Engineer: The target is an HD domain-containing protein from Bacillaceae, and the sequence here may be only one domain of it. The binder is a minibinder of 94 residues. The two starting sequences are these.
Target: MKAGYEDDIIAAGILHDCVEDTELTIDQLKNVFGLKIASIVEGCSEPDKSLPWETRKEHSIEFLKGASEDIRAVACADKLHNIKSIIADFNQEGDKVWQRFNRGKVQQEWYYRSIAESLGHISRFPLVDDLKEEINRLFY
Starting binder: GVREFLRNVRLLIVVLRPRFERIRRDVHRRGMTYRADADLRALLVLLRLFARKNAAGHRAYIRAGGNAGDVLRDFREYARQIRELMAEIERVLQ

The two are predicted to dock like this:
């Protein structure tokens, strides 16, 4: 893998967080970083947040099934980061960790397992295997 | 145009500094963790790319015959601010 390619994925991951957390827009990213990075960040964004939780997650599950390798890599890294954080908190507080989610443990397991299957649907890659390993560690 | 590009470069600097400052505070309070180290290194990767994009915009402006003093100053100033942020991050990683 070319060094510049991995850098684009790492950059897109941080910029995705910036777009989620601030008023920074995809068009502004495109203006500075170009179409490739902007397209990756846009592909990782969830649809209308006013929709029910299940609807938003089903959309993401279906979308990622056929998404580009770059989008799947960034999304997978994000999910791996999130689940490692949940595992760390679970080790400290046990099942109380589930109280801070909009849905409980059962729905979170469904989401993580479904997303992992979607991310590996077109092709399996090492980061998806890492995610599946952490999912099994958390949910058994 | 070039002025819109520079506004967006400035905005990105404004957005990225608080992200670094949060990590720096966490390192000060809790010491260097694996997560903080990884996040700082990822931020350096982004900032190197960002510095290259600003420099490329600067060269393209000059190549096209651009000579507005304020535009040339902004390219240089933003390059300096990006480099300083990188240097601050590197100091925390030491």
Where on the target does the binder sit?

Analyst: On a mostly helical surface with a greasy centre and polar edges. The target's Ala11, Ile14, Leu15, Leu24, Val32 and Phe33 form much of the centre. Around them lie Asp17, Asp21, Gln28, Asn31 and His81. Two binder helices cover this site. Helix 1 brings Phe5, Asn8, Leu11, Leu12, Val15 and Arg19; helix 2 brings Arg35, Ala42, Leu43, Val45, Leu46, Leu49, Phe50 and Lys53. All the structures and binding effects discussed here are computed predictions, not measurements.

Engineer: The first candidate carries the mutation valine 15 to asparagine, on helix 1. Up, down, or flat?

Analyst: Flat, by prediction, so the starting design remains the best so far. Val15 packs against the target's Cys18 and Thr22. Asn15 keeps Thr22 and reaches Leu24, while the binder's Leu11 loses its own contact with Leu24. A polar side chain is probably tolerable here because Thr22 is itself polar.

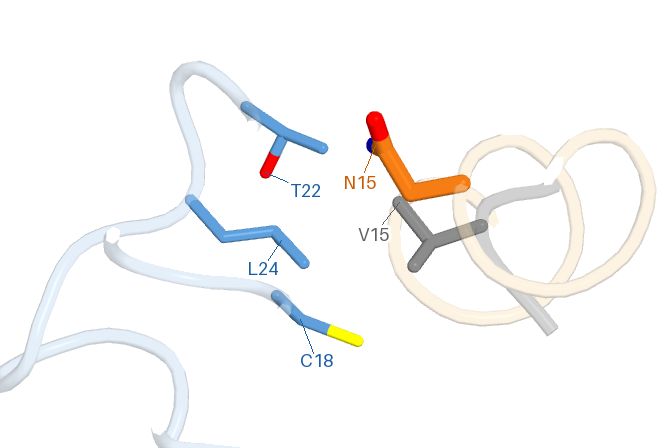
Valine 15 to asparagine, with the old side chain in gray, the new one in orange and the target's Cys18, Thr22 and Leu24 in blue. The close-ups each come from a single predicted structure, whose polar contacts are dashed; the text follows the consensus of the predictions, so the two can differ.

Engineer: Next, leucine 46 to isoleucine, in the middle of helix 2. Does it bind more tightly or more loosely than the best design so far?

Analyst: More loosely, according to the model, and it is not kept. Leu46 packs on the target's Ala11, Ile14, Leu15 and Phe33. In the candidate the whole binder settles into a different pose, where Ile46 meets Cys18, Leu24 and Phe33. The two side chains are equally greasy and differ in shape, so shape may matter, but the contacts don't show why the pose moves.

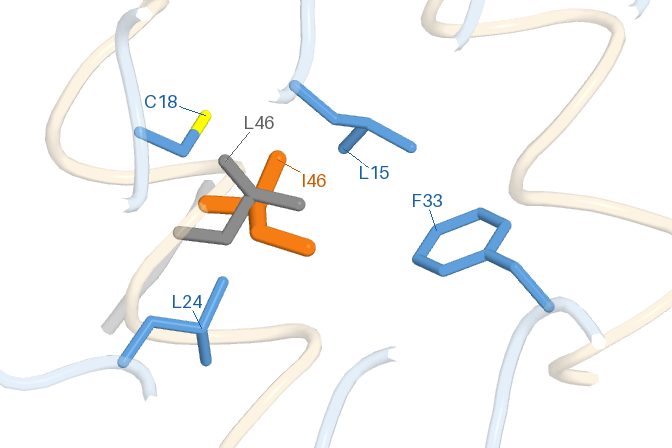
Leucine 46 to isoleucine, the old binder laid onto the new pose, with the target's Leu15, Cys18, Leu24 and Phe33.

Engineer: Leucine 16 to phenylalanine, on helix 1. Is it likely to hurt the interaction?

Analyst: Yes, it is predicted to hurt it badly, and the starting design stays in place. Leu16 sits at the rim of the interface, with only a marginal touch on the target's Cys18. With Phe16, the prediction no longer settles on a reliable placement for the binder. The likely problem is bulk: a larger ring has to fit where there was little contact to begin with.

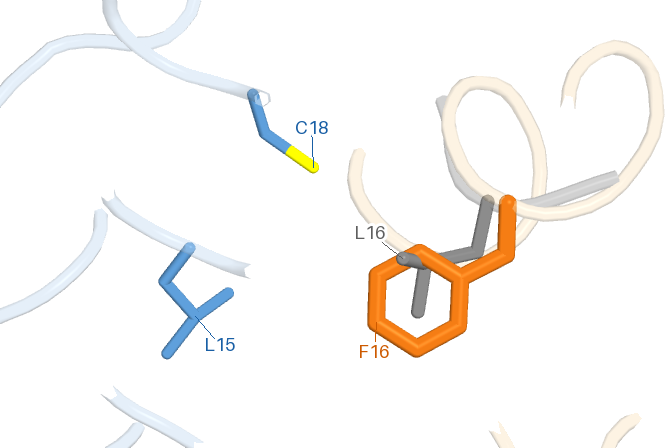
Leucine 16 to phenylalanine, laid onto the earlier design's pose, with the target's Leu15 and Cys18.

Engineer: Lysine 53 to glutamine, towards the end of helix 2. Should we expect the binder to improve?

Analyst: No meaningful change is expected, so the mutation is left out. Lys53 lies against the target's Phe33. Gln53 keeps that contact, adds Val32, and hydrogen-bonds to the backbone of Val32. Elsewhere, the binder's Arg19 gains a salt bridge with Asp17 and its Asp39 a hydrogen bond to His81. These additions look favorable, yet the predicted binding doesn't rise, and the contacts don't say why.

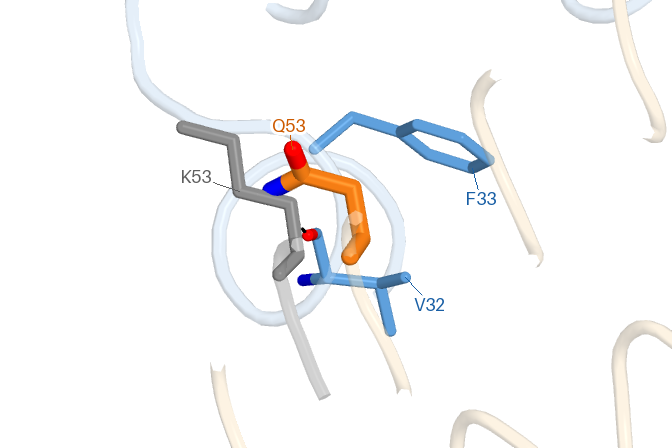
Lysine 53 to glutamine, with the target's Val32 and Phe33.

Engineer: Leucine 49 to isoleucine, also on helix 2. Up, down, or flat?

Analyst: Flat again in the prediction, and the best design so far is unchanged. Leu49 packs on the target's Phe33; Ile49 does too, and also reaches Asp7. Both side chains are greasy and of similar size, which probably explains why this spot accepts either.

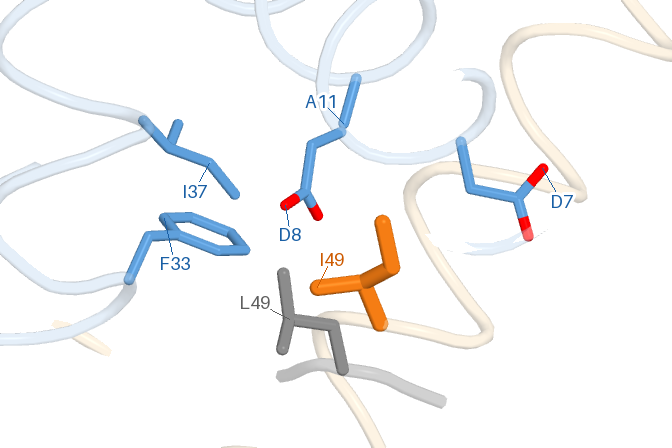
Leucine 49 to isoleucine, with the target's Asp7, Asp8, Ala11, Phe33 and Ile37.

Engineer: Arginine 35 to asparagine, near the start of helix 2. More tightly or more loosely?

Analyst: More tightly, the model predicts, and this candidate becomes the best design so far. Arg35 only packs on the target's His81. Asn35 still packs there, and its side chain hydrogen-bonds to the backbone of His81 and to Ser85. The binder's Asp39 now also packs on His81 and hydrogen-bonds to it. A short polar side chain probably suits this polar edge better than a long charged one.

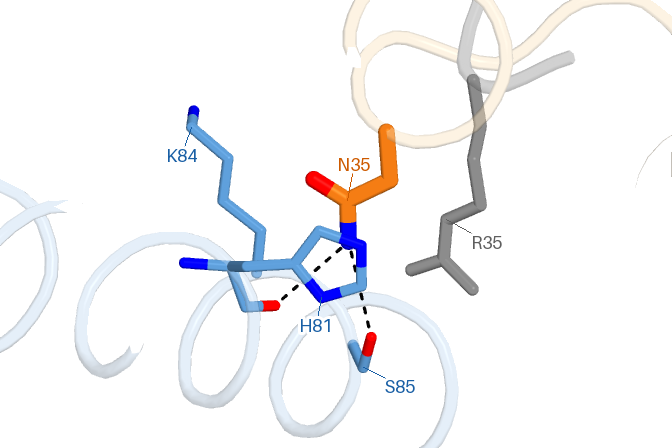
Arginine 35 to asparagine, with the target's His81, Lys84 and Ser85.

Engineer: With Asn35 carried forward, leucine 16 to phenylalanine comes up again. Is it likely to hurt the interaction in this background?

Analyst: Yes, a clear loss is predicted, so Leu16 stays. This time the pose holds, and Phe16 packs on the target's Leu15 and Cys18, where Leu16 barely grazes Ile14 and Cys18. But the binder's Leu11 loses Leu24 and its Val15 loses Thr22. The larger ring seems to gain its own contacts at its neighbors' expense.

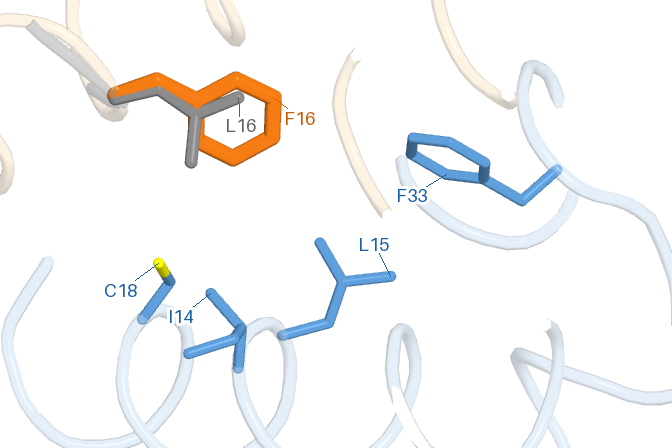
Leucine 16 to phenylalanine in the Asn35 background, with the target's Ile14, Leu15, Cys18 and Phe33.

Engineer: Phenylalanine 5 to lysine, near the start of helix 1. Should we expect an improvement?

Analyst: No, a steep decline is expected, and Phe5 is retained. Phe5 packs on the target's Asn31 and Val32. Lys5 finds no steady contact, and the binder moves to a different pose. Replacing a greasy aromatic ring with a charged chain probably gives up the packing on Val32 with nothing in return.

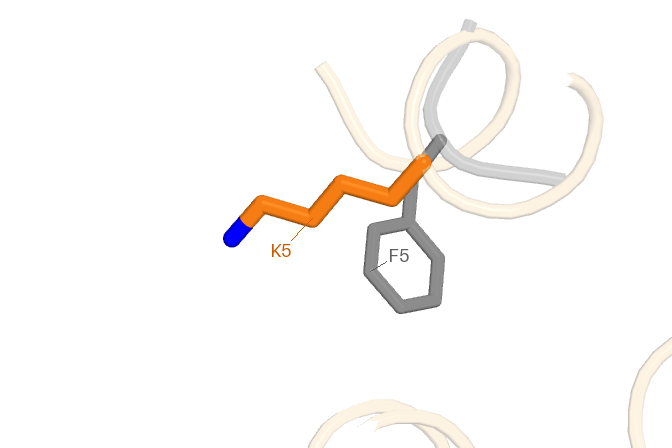
Phenylalanine 5 to lysine, the old binder laid onto the new pose, with no target residue close enough to be drawn.

Engineer: Leucine 11 to isoleucine, on helix 1. Up, down, or flat?

Analyst: Down, and by a large margin in the prediction; the best design so far keeps Leu11. That leucine packs on the target's Leu24. In the candidate the binder is placed differently, and Ile11 lies against Asp7 and Ile10 instead. Greasiness hardly changes, so side-chain shape is the likelier cause, though the contacts can't confirm it.

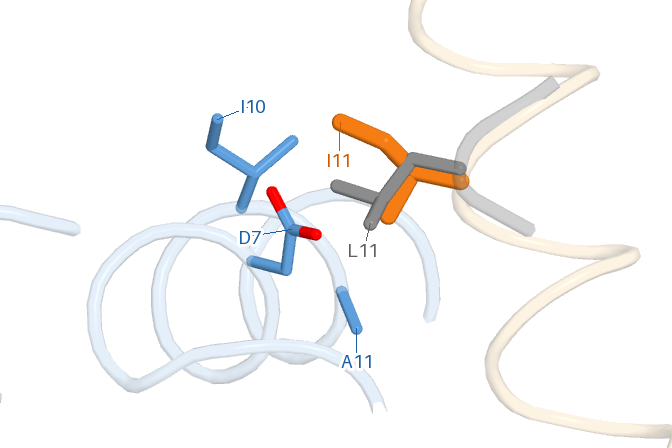
Leucine 11 to isoleucine, the old binder laid onto the new pose, with the target's Asp7, Ile10 and Ala11.

Engineer: Glutamate 4 to tyrosine, at the start of helix 1. Does it bind more tightly or more loosely?

Analyst: Much more loosely, as modelled, so it is dropped. Glu4 is peripheral, just brushing the target's Asn31. Tyr4 packs on His81, but only in a changed pose. One new aromatic contact evidently doesn't make up for losing the original arrangement. A large ring at this edge may favor the wrong placement.

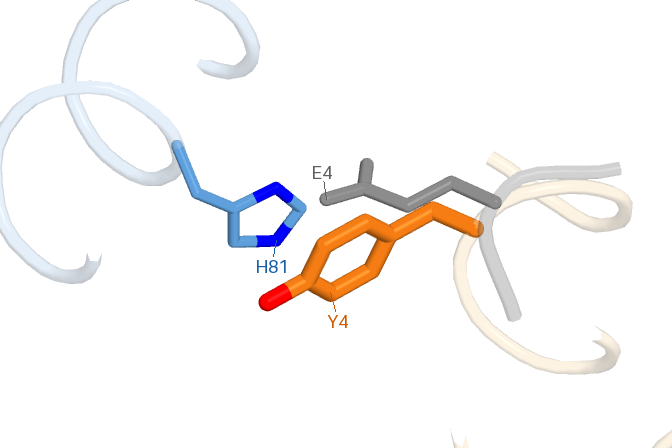
Glutamate 4 to tyrosine, the old binder laid onto the new pose, with the target's His81.

Engineer: Aspartate 39 to glutamine, one helical turn after Asn35. Is it likely to hurt the interaction?

Analyst: Yes, it likely weakens the predicted binding, and Asp39 stays. Asp39 packs on the target's His81 and hydrogen-bonds to it. Gln39 hardly reaches His81, and the binder's Asn35 loses its contacts with His81 and Ser85 as well. The negative charge probably helps hold this polar cluster together, although glutamine is also longer.

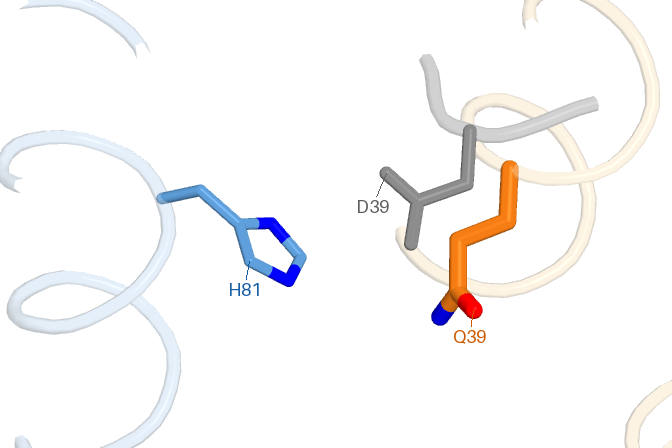
Aspartate 39 to glutamine, with the target's His81.

Engineer: Leucine 46 to isoleucine returns, now alongside Asn35. Should we expect the binder to improve?

Analyst: No, expect a large predicted decline; Leu46 is kept. As before, the pose shifts and Ile46 trades Ala11, Ile14 and Leu15 on the target for Cys18 and Leu24, keeping only Phe33. Isoleucine fails in both backgrounds, which suggests its branched shape is a poor fit, but that remains an inference.

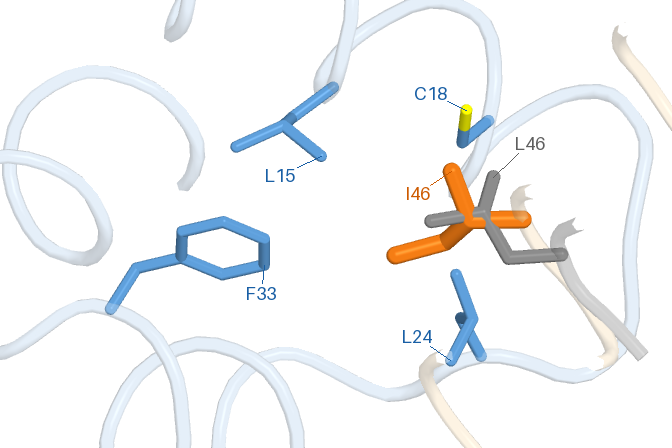
Leucine 46 to isoleucine in the Asn35 background, the old binder laid onto the new pose, with the target's Leu15, Cys18, Leu24 and Phe33.

Engineer: Aspartate 39 to asparagine, which is nearly the same size as aspartate. Up, down, or flat?

Analyst: Down, the model says, so Asp39 remains. Asn39 makes only slight contact with the target's His81, and the binder's Asn35 loses its hydrogen bonds to His81 and Ser85. Since size barely changes here, the loss of negative charge is the more probable reason, and it would fit the glutamine result too.

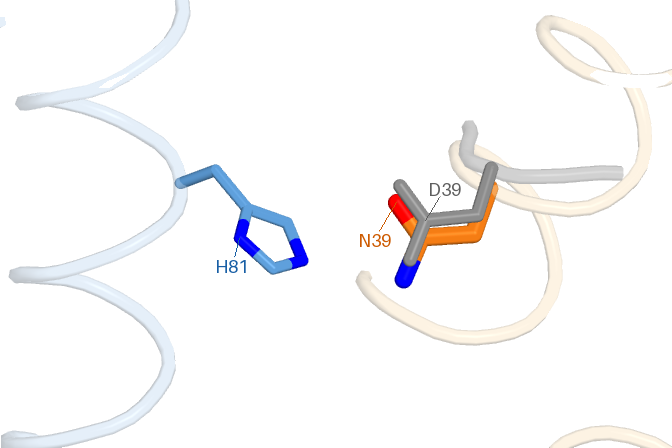
Aspartate 39 to asparagine, with the target's His81.

Engineer: Asparagine 8 to tryptophan, on helix 1. More tightly or more loosely?

Analyst: Far more loosely, by prediction, and the mutation is rejected. Asn8 packs on the target's Gln28 and hydrogen-bonds to Asn31. With Trp8, the model can't place the binder with any confidence. A large, mostly greasy ring system is probably a poor replacement for a small polar side chain facing polar residues.

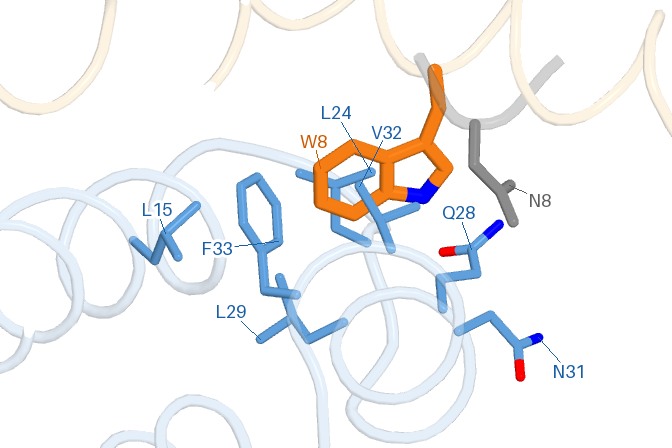
Asparagine 8 to tryptophan, with the target's Leu15, Leu24, Gln28, Leu29, Asn31, Val32 and Phe33.

Engineer: Leucine 46 to phenylalanine, on helix 2. Is it likely to hurt the interaction?

Analyst: No, the predicted interaction stays about the same, and the best design so far is not replaced. Phe46 packs on the same four target residues as Leu46: Ala11, Ile14, Leu15 and Phe33. The binder's Val9 gains Val32 and its Leu43 gains Ile14, while Val15 loses Cys18. One greasy side chain stands in for another, with small shifts around it.

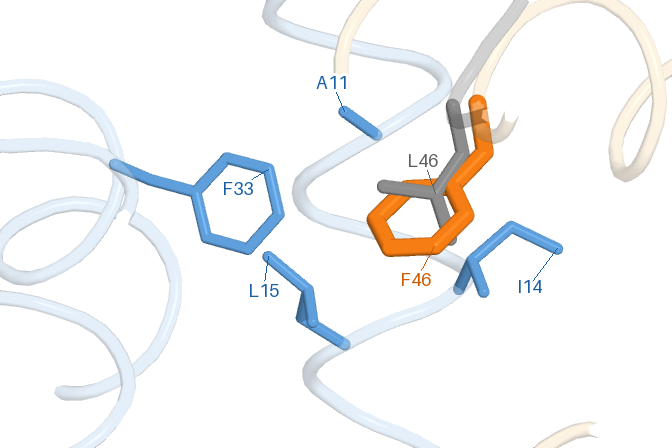
Leucine 46 to phenylalanine, with the target's Ala11, Ile14, Leu15 and Phe33.

Engineer: Leucine 46 to alanine, at the same position. Should we expect the binder to improve?

Analyst: Yes, improvement is expected, and this candidate becomes the best design so far. It does so with less contact: Ala46 touches only the target's Ala11, giving up Ile14, Leu15 and Phe33. The binder's Val9 gains Val32. That one gain doesn't clearly explain the result, since the phenylalanine candidate gains it too without improving.

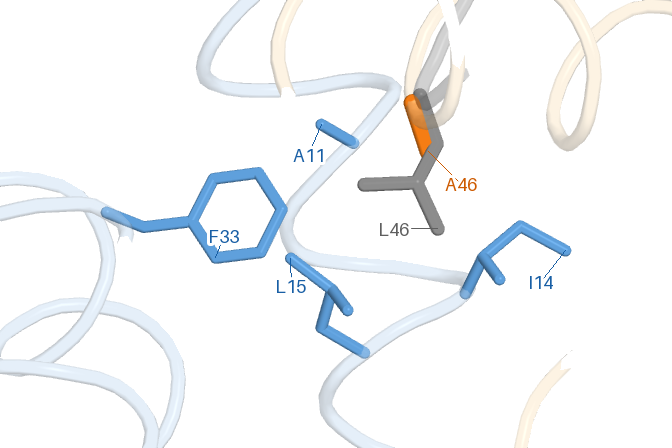
Leucine 46 to alanine, with the target's Ala11, Ile14, Leu15 and Phe33.

Engineer: That completes the series. Which design is best overall?

Analyst: The one with both arginine 35 to asparagine and leucine 46 to alanine. It is predicted to bind better than the starting design, and its modelled interface is confident.
Final binder: GVREFLRNVRLLIVVLRPRFERIRRDVHRRGMTYNADADLRALLVALRLFARKNAAGHRAYIRAGGNAGDVLRDFREYARQIRELMAEIERVLQ

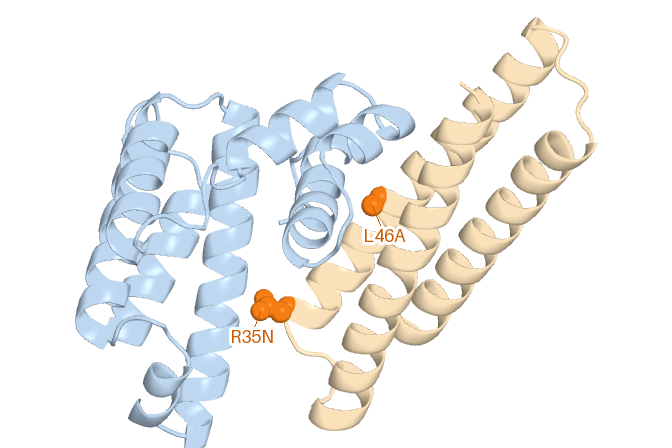
The whole final complex, with the target in pale blue, the binder in pale orange, and the side chains that differ from the start as orange spheres.

Engineer: What does this target want from a binder?

Analyst: On helix 1, the predictions favor an aromatic ring at Phe5, against the target's Asn31 and Val32, and leucine at position 11, near Leu24. They favor small, polar Asn8 beside Gln28 and Asn31. Position 15 accepts valine or asparagine.

On helix 2, they favor Asn35 and a negatively charged Asp39 around His81 and Ser85. Position 49 takes leucine or isoleucine, and position 53 lysine or glutamine. At position 46, alanine does best, leucine and phenylalanine come out level, and isoleucine does worse; contact alone doesn't account for that order.

What to avoid is bulk at the edges, such as phenylalanine at 16, tyrosine at 4 or tryptophan at 8, and a positive charge at position 5. More contact isn't a reliable guide either: several candidates gain contacts without any predicted gain in binding.